Variants of a minibinder against yeast transcription factor IWS1

The target is transcription factor IWS1 from Saccharomyces cerevisiae.

Target sequence: DPFTDDLEQYLDEKILRLKDEMNIAAQLDIDTLNKRIETGDTSLIAMQKVKLLPKVVSVLSKANLADTILDNNLLQSVRIWLEPLPDGSLPSFEIQKSLFAALNDLPVKTEHLKESGLGRVVIFYTKSKRVEAQLARLAEKLIAEWTRPIIG

Starting binder sequence: MEIEKILKNKSLEELIKVAEFLAEKSEDGAVLLKIVQSHLRNGKEINYEKLVKYLADIAEDHKEEVLKFIK

Computed backbone of the complex, before any changes:
């Protein structure tokens, strides 16, 4: 129906804007960290993802947006945010915890994991020694849910 | 949820007033109001169920103020 179509078009545009914002924030944080390493300037702090995180969590938490989120591959940006940084460090604890919590409530399917590349990154969190135990357990829960046999 | 249950009992006119309230608080509210107004202006139907659900989603970001407004 035309009313729903108009809403869905706006929601698609909103999700695509957020996807772009997330990708930009991730790149700006990488740039800041590279500059910190190159110059030794410890005042350079990568804060763009943390600053945007409340907006990302708010969007991911809205059940009526789940299809729009998945159909527009926002999980690609979630994957980018969870990837280890160029110096090998992990994103902040709050980013990891908030995103794993949000993913738990999202009806993610195999095609969404394949398109985004998210599955591989979450598996890394289940295996890495650098990941705090509570976050590794959240990652394990996600992998178990995403690989649950349909027949049982 | 509490807000969605309250909104389901509202007339279309009352829901438009809620949309007007939310339009002052967020882009989502302003866009929703524009869509509703465009459909009314052009004699098109408004999907009551979708309006209620989307209003409730927007309202959750402003829960305290909305609950005072709609009660």
């Amino acid at each position: 129906d035309p009313f729903t179509d108009d809403l869905e078009q706006y929601l698609d545009e909103k999700i695509l804007r957020l996807k772009d914002e997330m990708n930009i924030a991730a790149q700006l944080d990488i740039d800041t960290l590279n500059k910190r390493i190159e110059t030794g300037d410890t005042s350079l702090i990568a804060m763009q993802k943390v600053k945007l995180l409340p907006k990302v969590v708010s969007v991911l938490s809205k059940a009526n947006l789940a299809d729009t989120i998945l159909d527009n591959n926002l999980l690609q940006s979630v994957r980018i945010w969870l990837e280890p940084l160029p110096d090998g460090s992990l994103p902040s604890f709050e980013i990891q915890k908030s995103l794993f919590a949000a993913l738990n409530d999202l009806p993610v399917k195999t095609e969404h994991l394949k398109e985004s590349g998210l599955g591989r990154v979450v598996i890394f969190y289940t295996k890495s020694k650098r990941v705090e135990a509570q976050l590794a357990r959240l990652a394990e829960k996600l992998i178990a849910e995403w690989t649950r046999p349909i027949i049982g | 949820m509490e807000i969605e249950k309250i909104l389901k009992n509202k007339s279309l006119e009352e829901l438009i007033k809620v949309a007007e309230f939310l339009a002052e608080k967020s882009e989502d509210g302003a866009v929703l109001l524009k869509i509703v107004q465009s459909h009314l202006r052009n004699g098109k139907e408004i999907n009551y169920e979708k309006l209620v659900k989307y209003l409730a989603d927007i309202a959750e970001d402003h829960k305290e103020e909305v609950l005072k407004f709609i009660k």

All structures and binding effects described here are computed predictions, and experiments might show otherwise.

(1) The variant D28M+I46V+Y54I is predicted to bind far more weakly than the starting design. At the start, binder D28 hydrogen-bonds to target Y10 and forms a salt bridge with K14, binder I46 rests on target F3, and binder Y54 covers target L7 and L11. Methionine cannot supply the charge, and the other swaps shorten the reach toward hydrophobic side chains. The variant has no reliable bound structure, however, so the responsible swap is unknown.

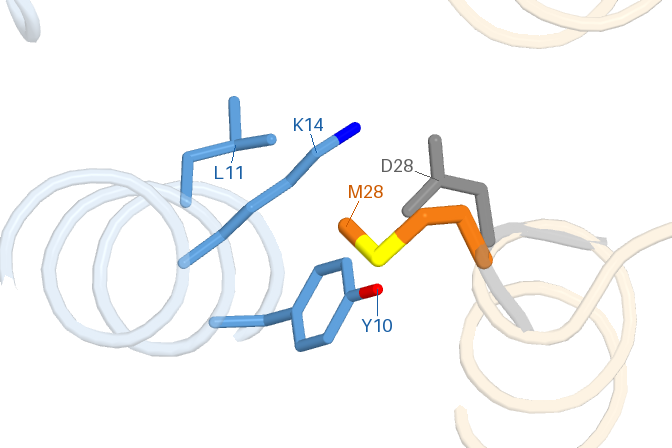
D28M overlaid on the earlier pose near target Y10, L11 and K14, with the old side chain gray, the new one orange and target residues blue. Only one of the repeated predictions is pictured each time, with dashes for its possible hydrogen bonds; some don't hold up in repeat predictions, and the text doesn't count them.

(2) H39Y is predicted to be neutral. Like the histidine, the binder's new tyrosine lies against target P2 and F3 and hydrogen-bonds to D6, and it also bonds to the backbone of P2 and F3. Elsewhere, binder I35 leaves target L7, and binder K53 and D57 lose backbone hydrogen bonds with target N64 and K62, respectively. These losses may offset the gain, and the starting design is retained.

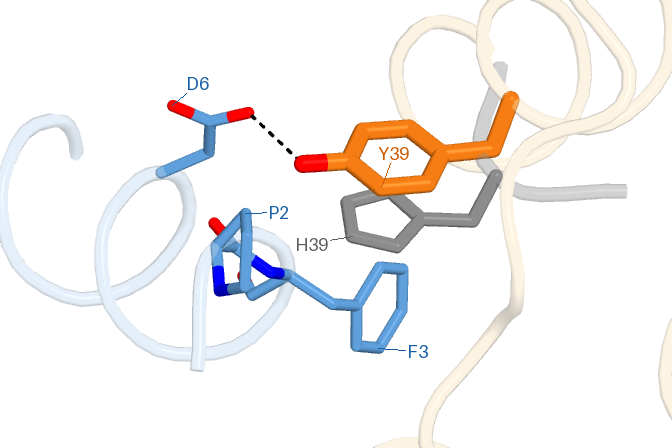
H39Y beside target P2, F3 and D6.

(3) With E27D+V36P+N47Q, predicted binding is much weaker. Originally, binder E27 pairs with target R17, binder V36 and N47 touch target F3, and N47 hydrogen-bonds to target D1. No dependable pose emerges for the variant. Proline could disrupt the binder's third helix, although the altered lengths at positions 27 and 47 may also matter.

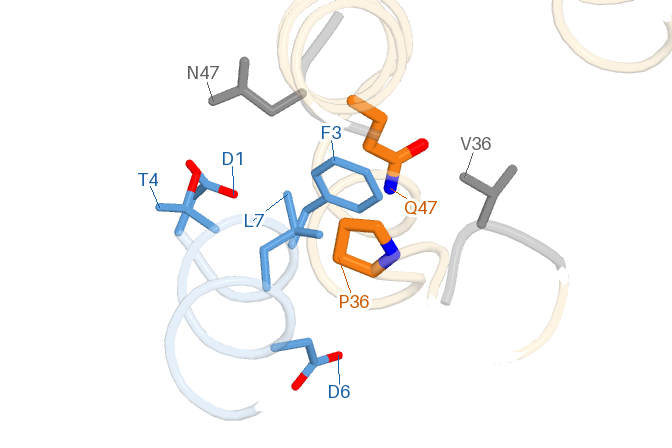
N47Q and V36P overlaid on the earlier pose, with target D1, F3, T4, D6 and L7.

(4) E27D+L51Y+D57E is predicted to be deleterious. The shorter binder D27 loses the salt bridge to target R17, and neighboring D28 stops packing against target Y10. Binder Y51 meets target F3 as the leucine did. Binder E57 keeps its contacts with target K62 and N64 but trades a backbone hydrogen bond at K62 for one at A63. The missing salt bridge is a plausible cause, though no swap is isolated.

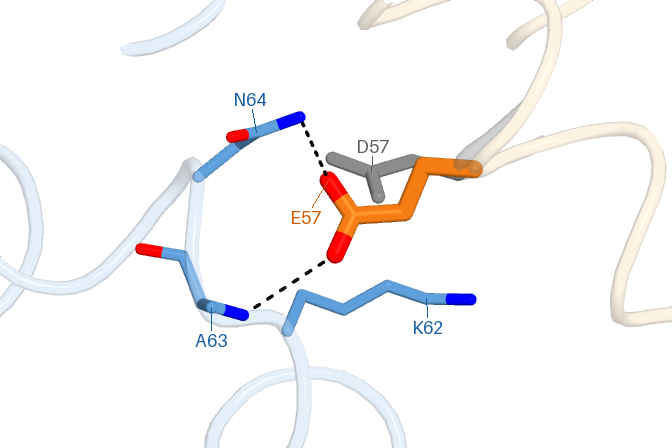
D57E beside target K62, A63 and N64.

(5) L32Y leaves predicted binding about unchanged. The binder's leucine only grazes target F3 and L7, whereas the larger tyrosine settles against L7 and Y10. Binder E27 meanwhile loses its salt bridge with target R17, and binder K50 leaves target F3. The extra packing seems to be paid for elsewhere, and the swap is not kept.

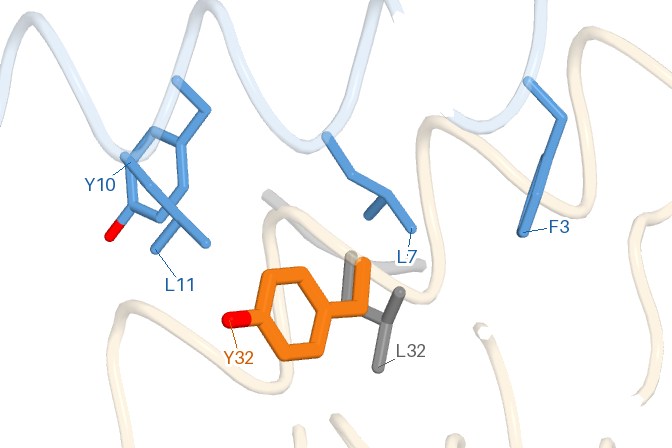
L32Y among target F3, L7, Y10 and L11.

(6) D57F is predicted to be neutral. In the binder's fourth helix, the phenylalanine gives up the aspartate's hydrogen bonds with target K62 and N64, but still lies against both and reaches L65 as well. Binder K53 also loses its backbone bond with target N64. Hydrophobic packing appears to compensate for the polar contacts, and the starting design remains the best design so far.

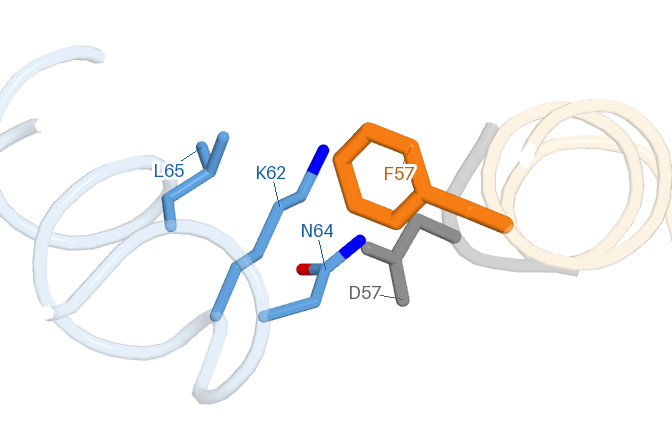
D57F against target K62, N64 and L65.

(7) The variant D28K+E45D+Y54F is predicted to bind far more weakly, and its placement on the target is uncertain. Binder E45 scarcely touched target F3, and phenylalanine preserves the ring with which binder Y54 covered target L7 and L11. The charge reversal is therefore the leading suspect, since it puts a lysine where binder D28 paired with target K14.

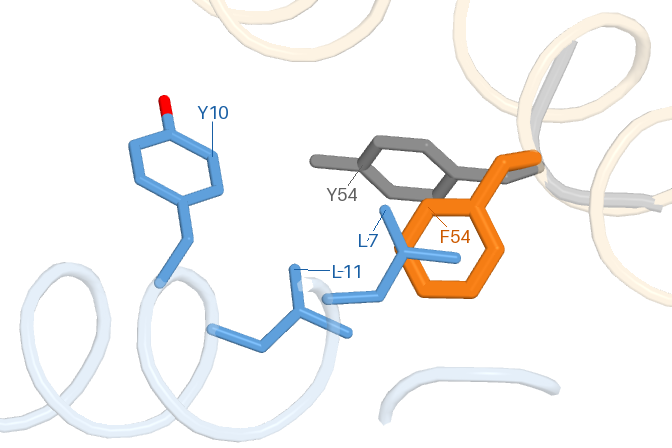
Y54F overlaid on the earlier pose, with target L7, Y10 and L11.

(8) I35L makes no appreciable difference to predicted binding and is not adopted. Leucine in the binder's third helix touches the same target residues as isoleucine, namely F3, D6 and L7, while binder D61 gains a hydrogen bond to target S58. Either aliphatic shape apparently suits this site.

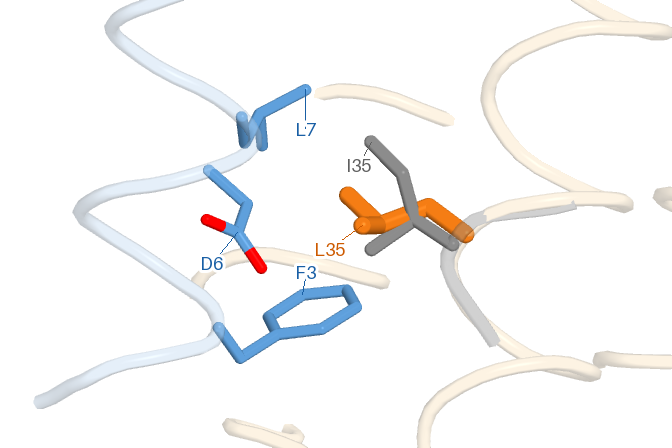
I35L against target F3, D6 and L7.

(9) N47F+Y54L+D61E is predicted to be strongly deleterious. The swaps remove the binder amide that bonded to target D1, replace the ring over target L7 and L11, and lengthen the acid that paired with target K62. Without a trustworthy pose, their effects cannot be separated. As in variant 1, an aliphatic residue at binder position 54 accompanies a large loss, which only hints that a ring is preferred.

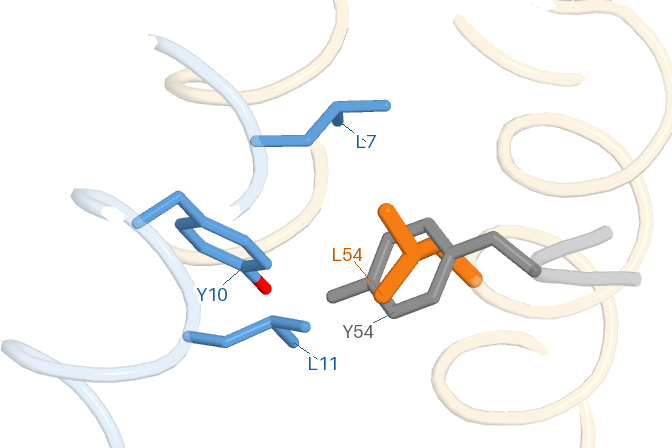
Y54L with target L7, Y10 and L11.

(10) V36Y is predicted to bind more weakly. The binder's valine packs against target F3, but the tyrosine makes only glancing contact, and added packing of binder N47 on target D1 does not make up the loss. Several binder side chains surround F3, so a large ring may not fit among them.

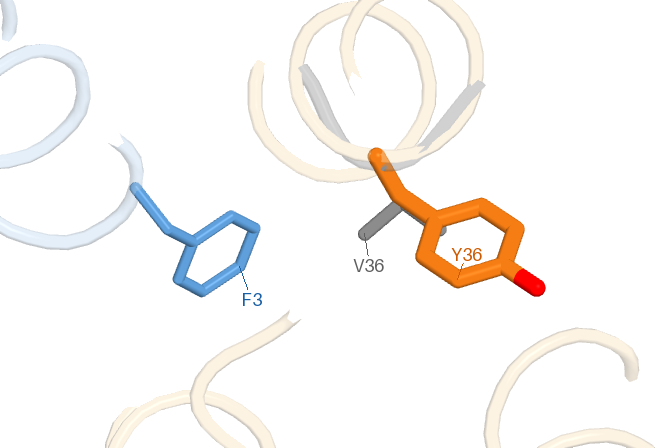
V36Y near target F3.

(11) For E27Q+Y54F+D61R, the prediction is weaker binding. Uncharged binder Q27 loses the salt bridge to target R17, and binder R61 puts a positive charge beside target K62, where the aspartate had offered a negative one. Backbone hydrogen bonds from binder K53 and D57 also disappear. Binder F54 still covers target L7 and L11, so the charge changes are the likelier explanation.

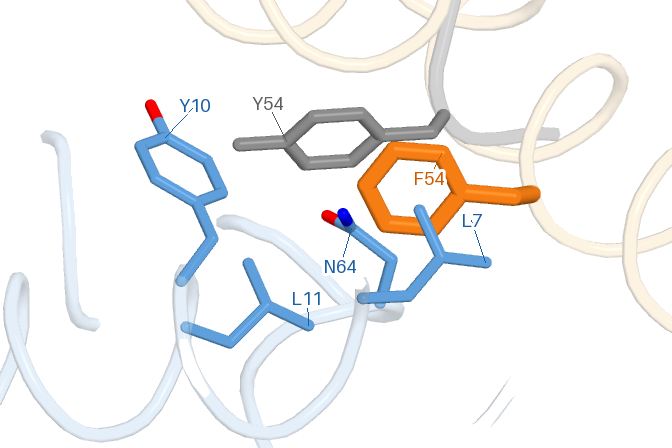
Y54F with target L7, Y10, L11 and N64.

(12) I35K is predicted to be deleterious. The binder's lysine still touches target D6 and L7, but it loses F3 and forms no salt bridge with D6. Binder K50 also leaves target F3, and binder E27 parts from target R17. Since leucine is tolerated here, the site probably needs a hydrophobic side chain despite the nearby acid.

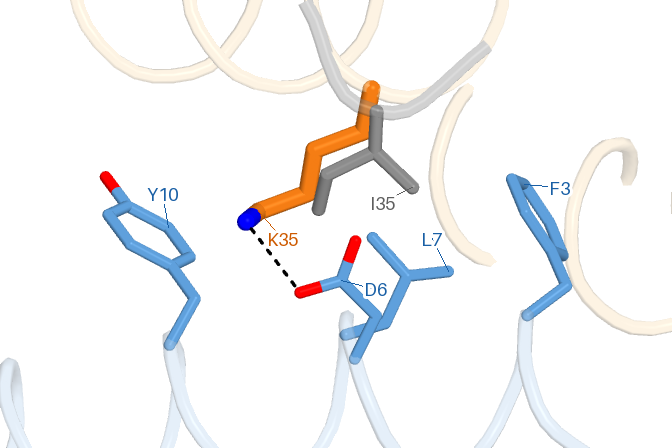
I35K among target F3, D6, L7 and Y10.

(13) H39Y+Y54F+D57F is predicted to bind more tightly and becomes the best design so far. Binder Y39 again bonds to target D6 and the backbone of P2 and F3, and binder F57 again reaches target L65. Binder F54 now touches target Y10 as well as L7 and L11, while binder I35 loses L7 and binder K53 loses its bond with target N64. H39Y and D57F are each neutral alone, and Y54F is not tested alone, so the gain could come from F54 or from the combination. One interpretation is that the two phenylalanines form a continuous nonpolar surface over the target's leucines.

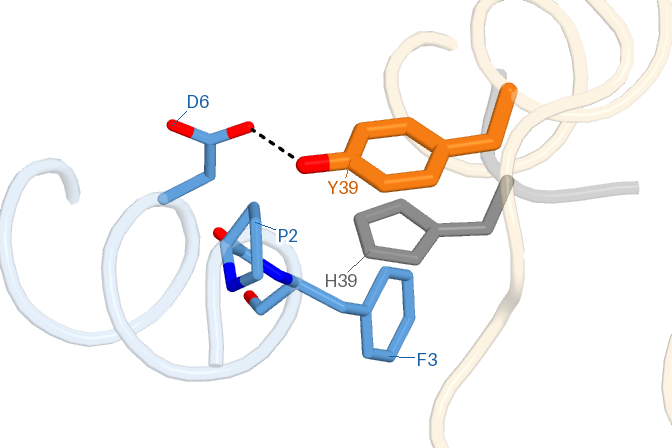
H39Y with target P2, F3 and D6.

(14) D28K, made on this new background, is predicted to bind much more weakly and yields no reliable pose. Binder D28 had hydrogen-bonded to target Y10 and paired with K14. Lysine cannot accept a hydrogen bond through its side chain and would be expected to repel K14. This swap alone suffices for a large loss, supporting the suspicion raised by variant 7.

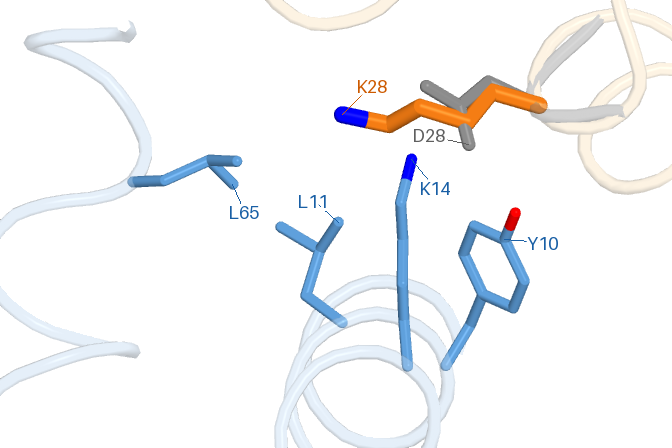
D28K overlaid on the earlier pose, with target Y10, L11, K14 and L65.

(15) I58A is predicted to be beneficial and is carried forward with the three swaps of variant 13. Neither isoleucine nor alanine at this binder position makes lasting contact with the target, so direct contacts do not explain the result. However, adjacent F57 now reaches target L11, and binder E27 packs against target Y10. The smaller side chain may let the binder's helices settle more closely onto the target.

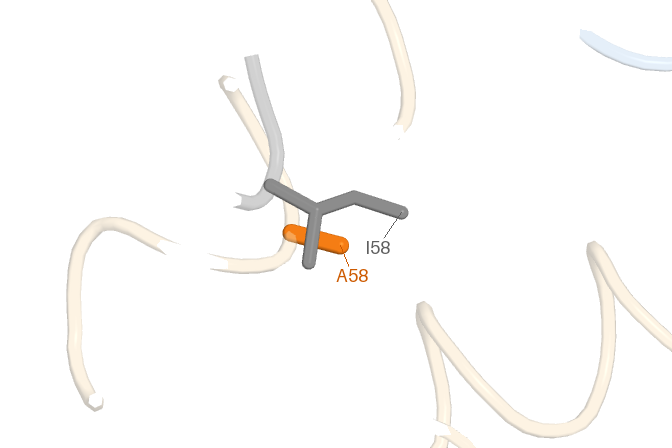
I58A, with no target residue close enough to be drawn.

(16) E27D+I46T+K50V is predicted to bind far more weakly than the best design so far. Binder D27 again fails to pair with target R17 and now only brushes Y10. Binder V50 keeps target F3 and T4 but loses L7, which the lysine's long chain reached. Binder T46 still touches target F3, though with a more polar surface, and binder N47 no longer packs on target D1. Shortened reach may be the common problem, but the individual contributions are unresolved.

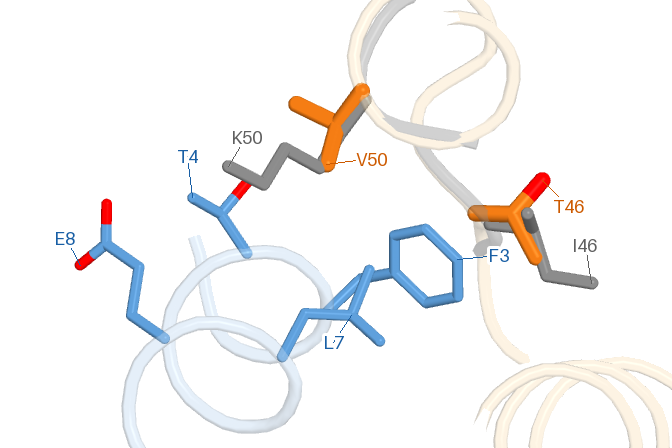
K50V and I46T with target F3, T4, L7 and E8.

The best design overall is variant 15, which carries H39Y+Y54F+D57F+I58A. It has a confidently modelled interface and is predicted to bind far more tightly than the starting design.

Final binder sequence: MEIEKILKNKSLEELIKVAEFLAEKSEDGAVLLKIVQSYLRNGKEINYEKLVKFLAFAAEDHKEEVLKFIK

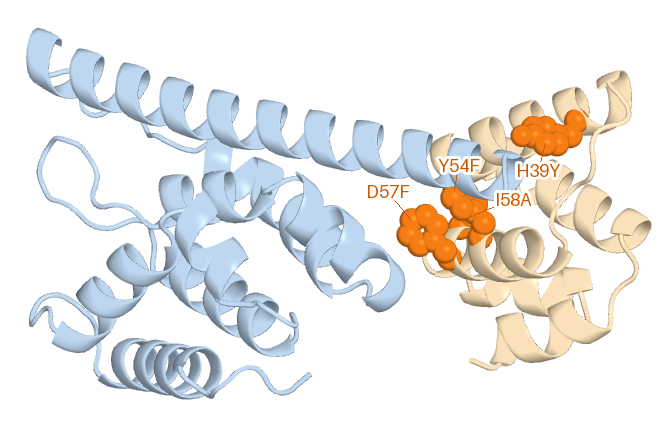
The final complex, with the target pale blue, the binder pale orange and side chains that differ from the start as orange spheres.

The predictions favor a binder that covers the target's hydrophobic F3, L7, Y10 and L11 and meets the surrounding basic residues with acids. Target F3 is enclosed by binder I35, V36, Y39, I46, N47, K50 and L51, with isoleucine or leucine suiting position 35 and compact valine preferred to tyrosine at 36. Binder Y39 and N47 add hydrogen bonds near the start of the target chain, while binder V31 and L32 cover target Y10 and L7. Phenylalanines at binder 54 and 57, favored in combination with Y39, extend the packing toward target L65, and a small alanine at 58 helps, apparently indirectly.

Among the charged positions, the clearest case is binder D28, facing target Y10 and K14. The predictions also support keeping binder E27 for target R17 and binder D61 for target K62, although that evidence comes from combined swaps. They argue against lysine at binder 28 or 35 and a bulky ring at 36. Less certainly, they disfavor proline at 36, arginine at 61, aliphatic residues at 54 and shorter side chains at 27 and 50.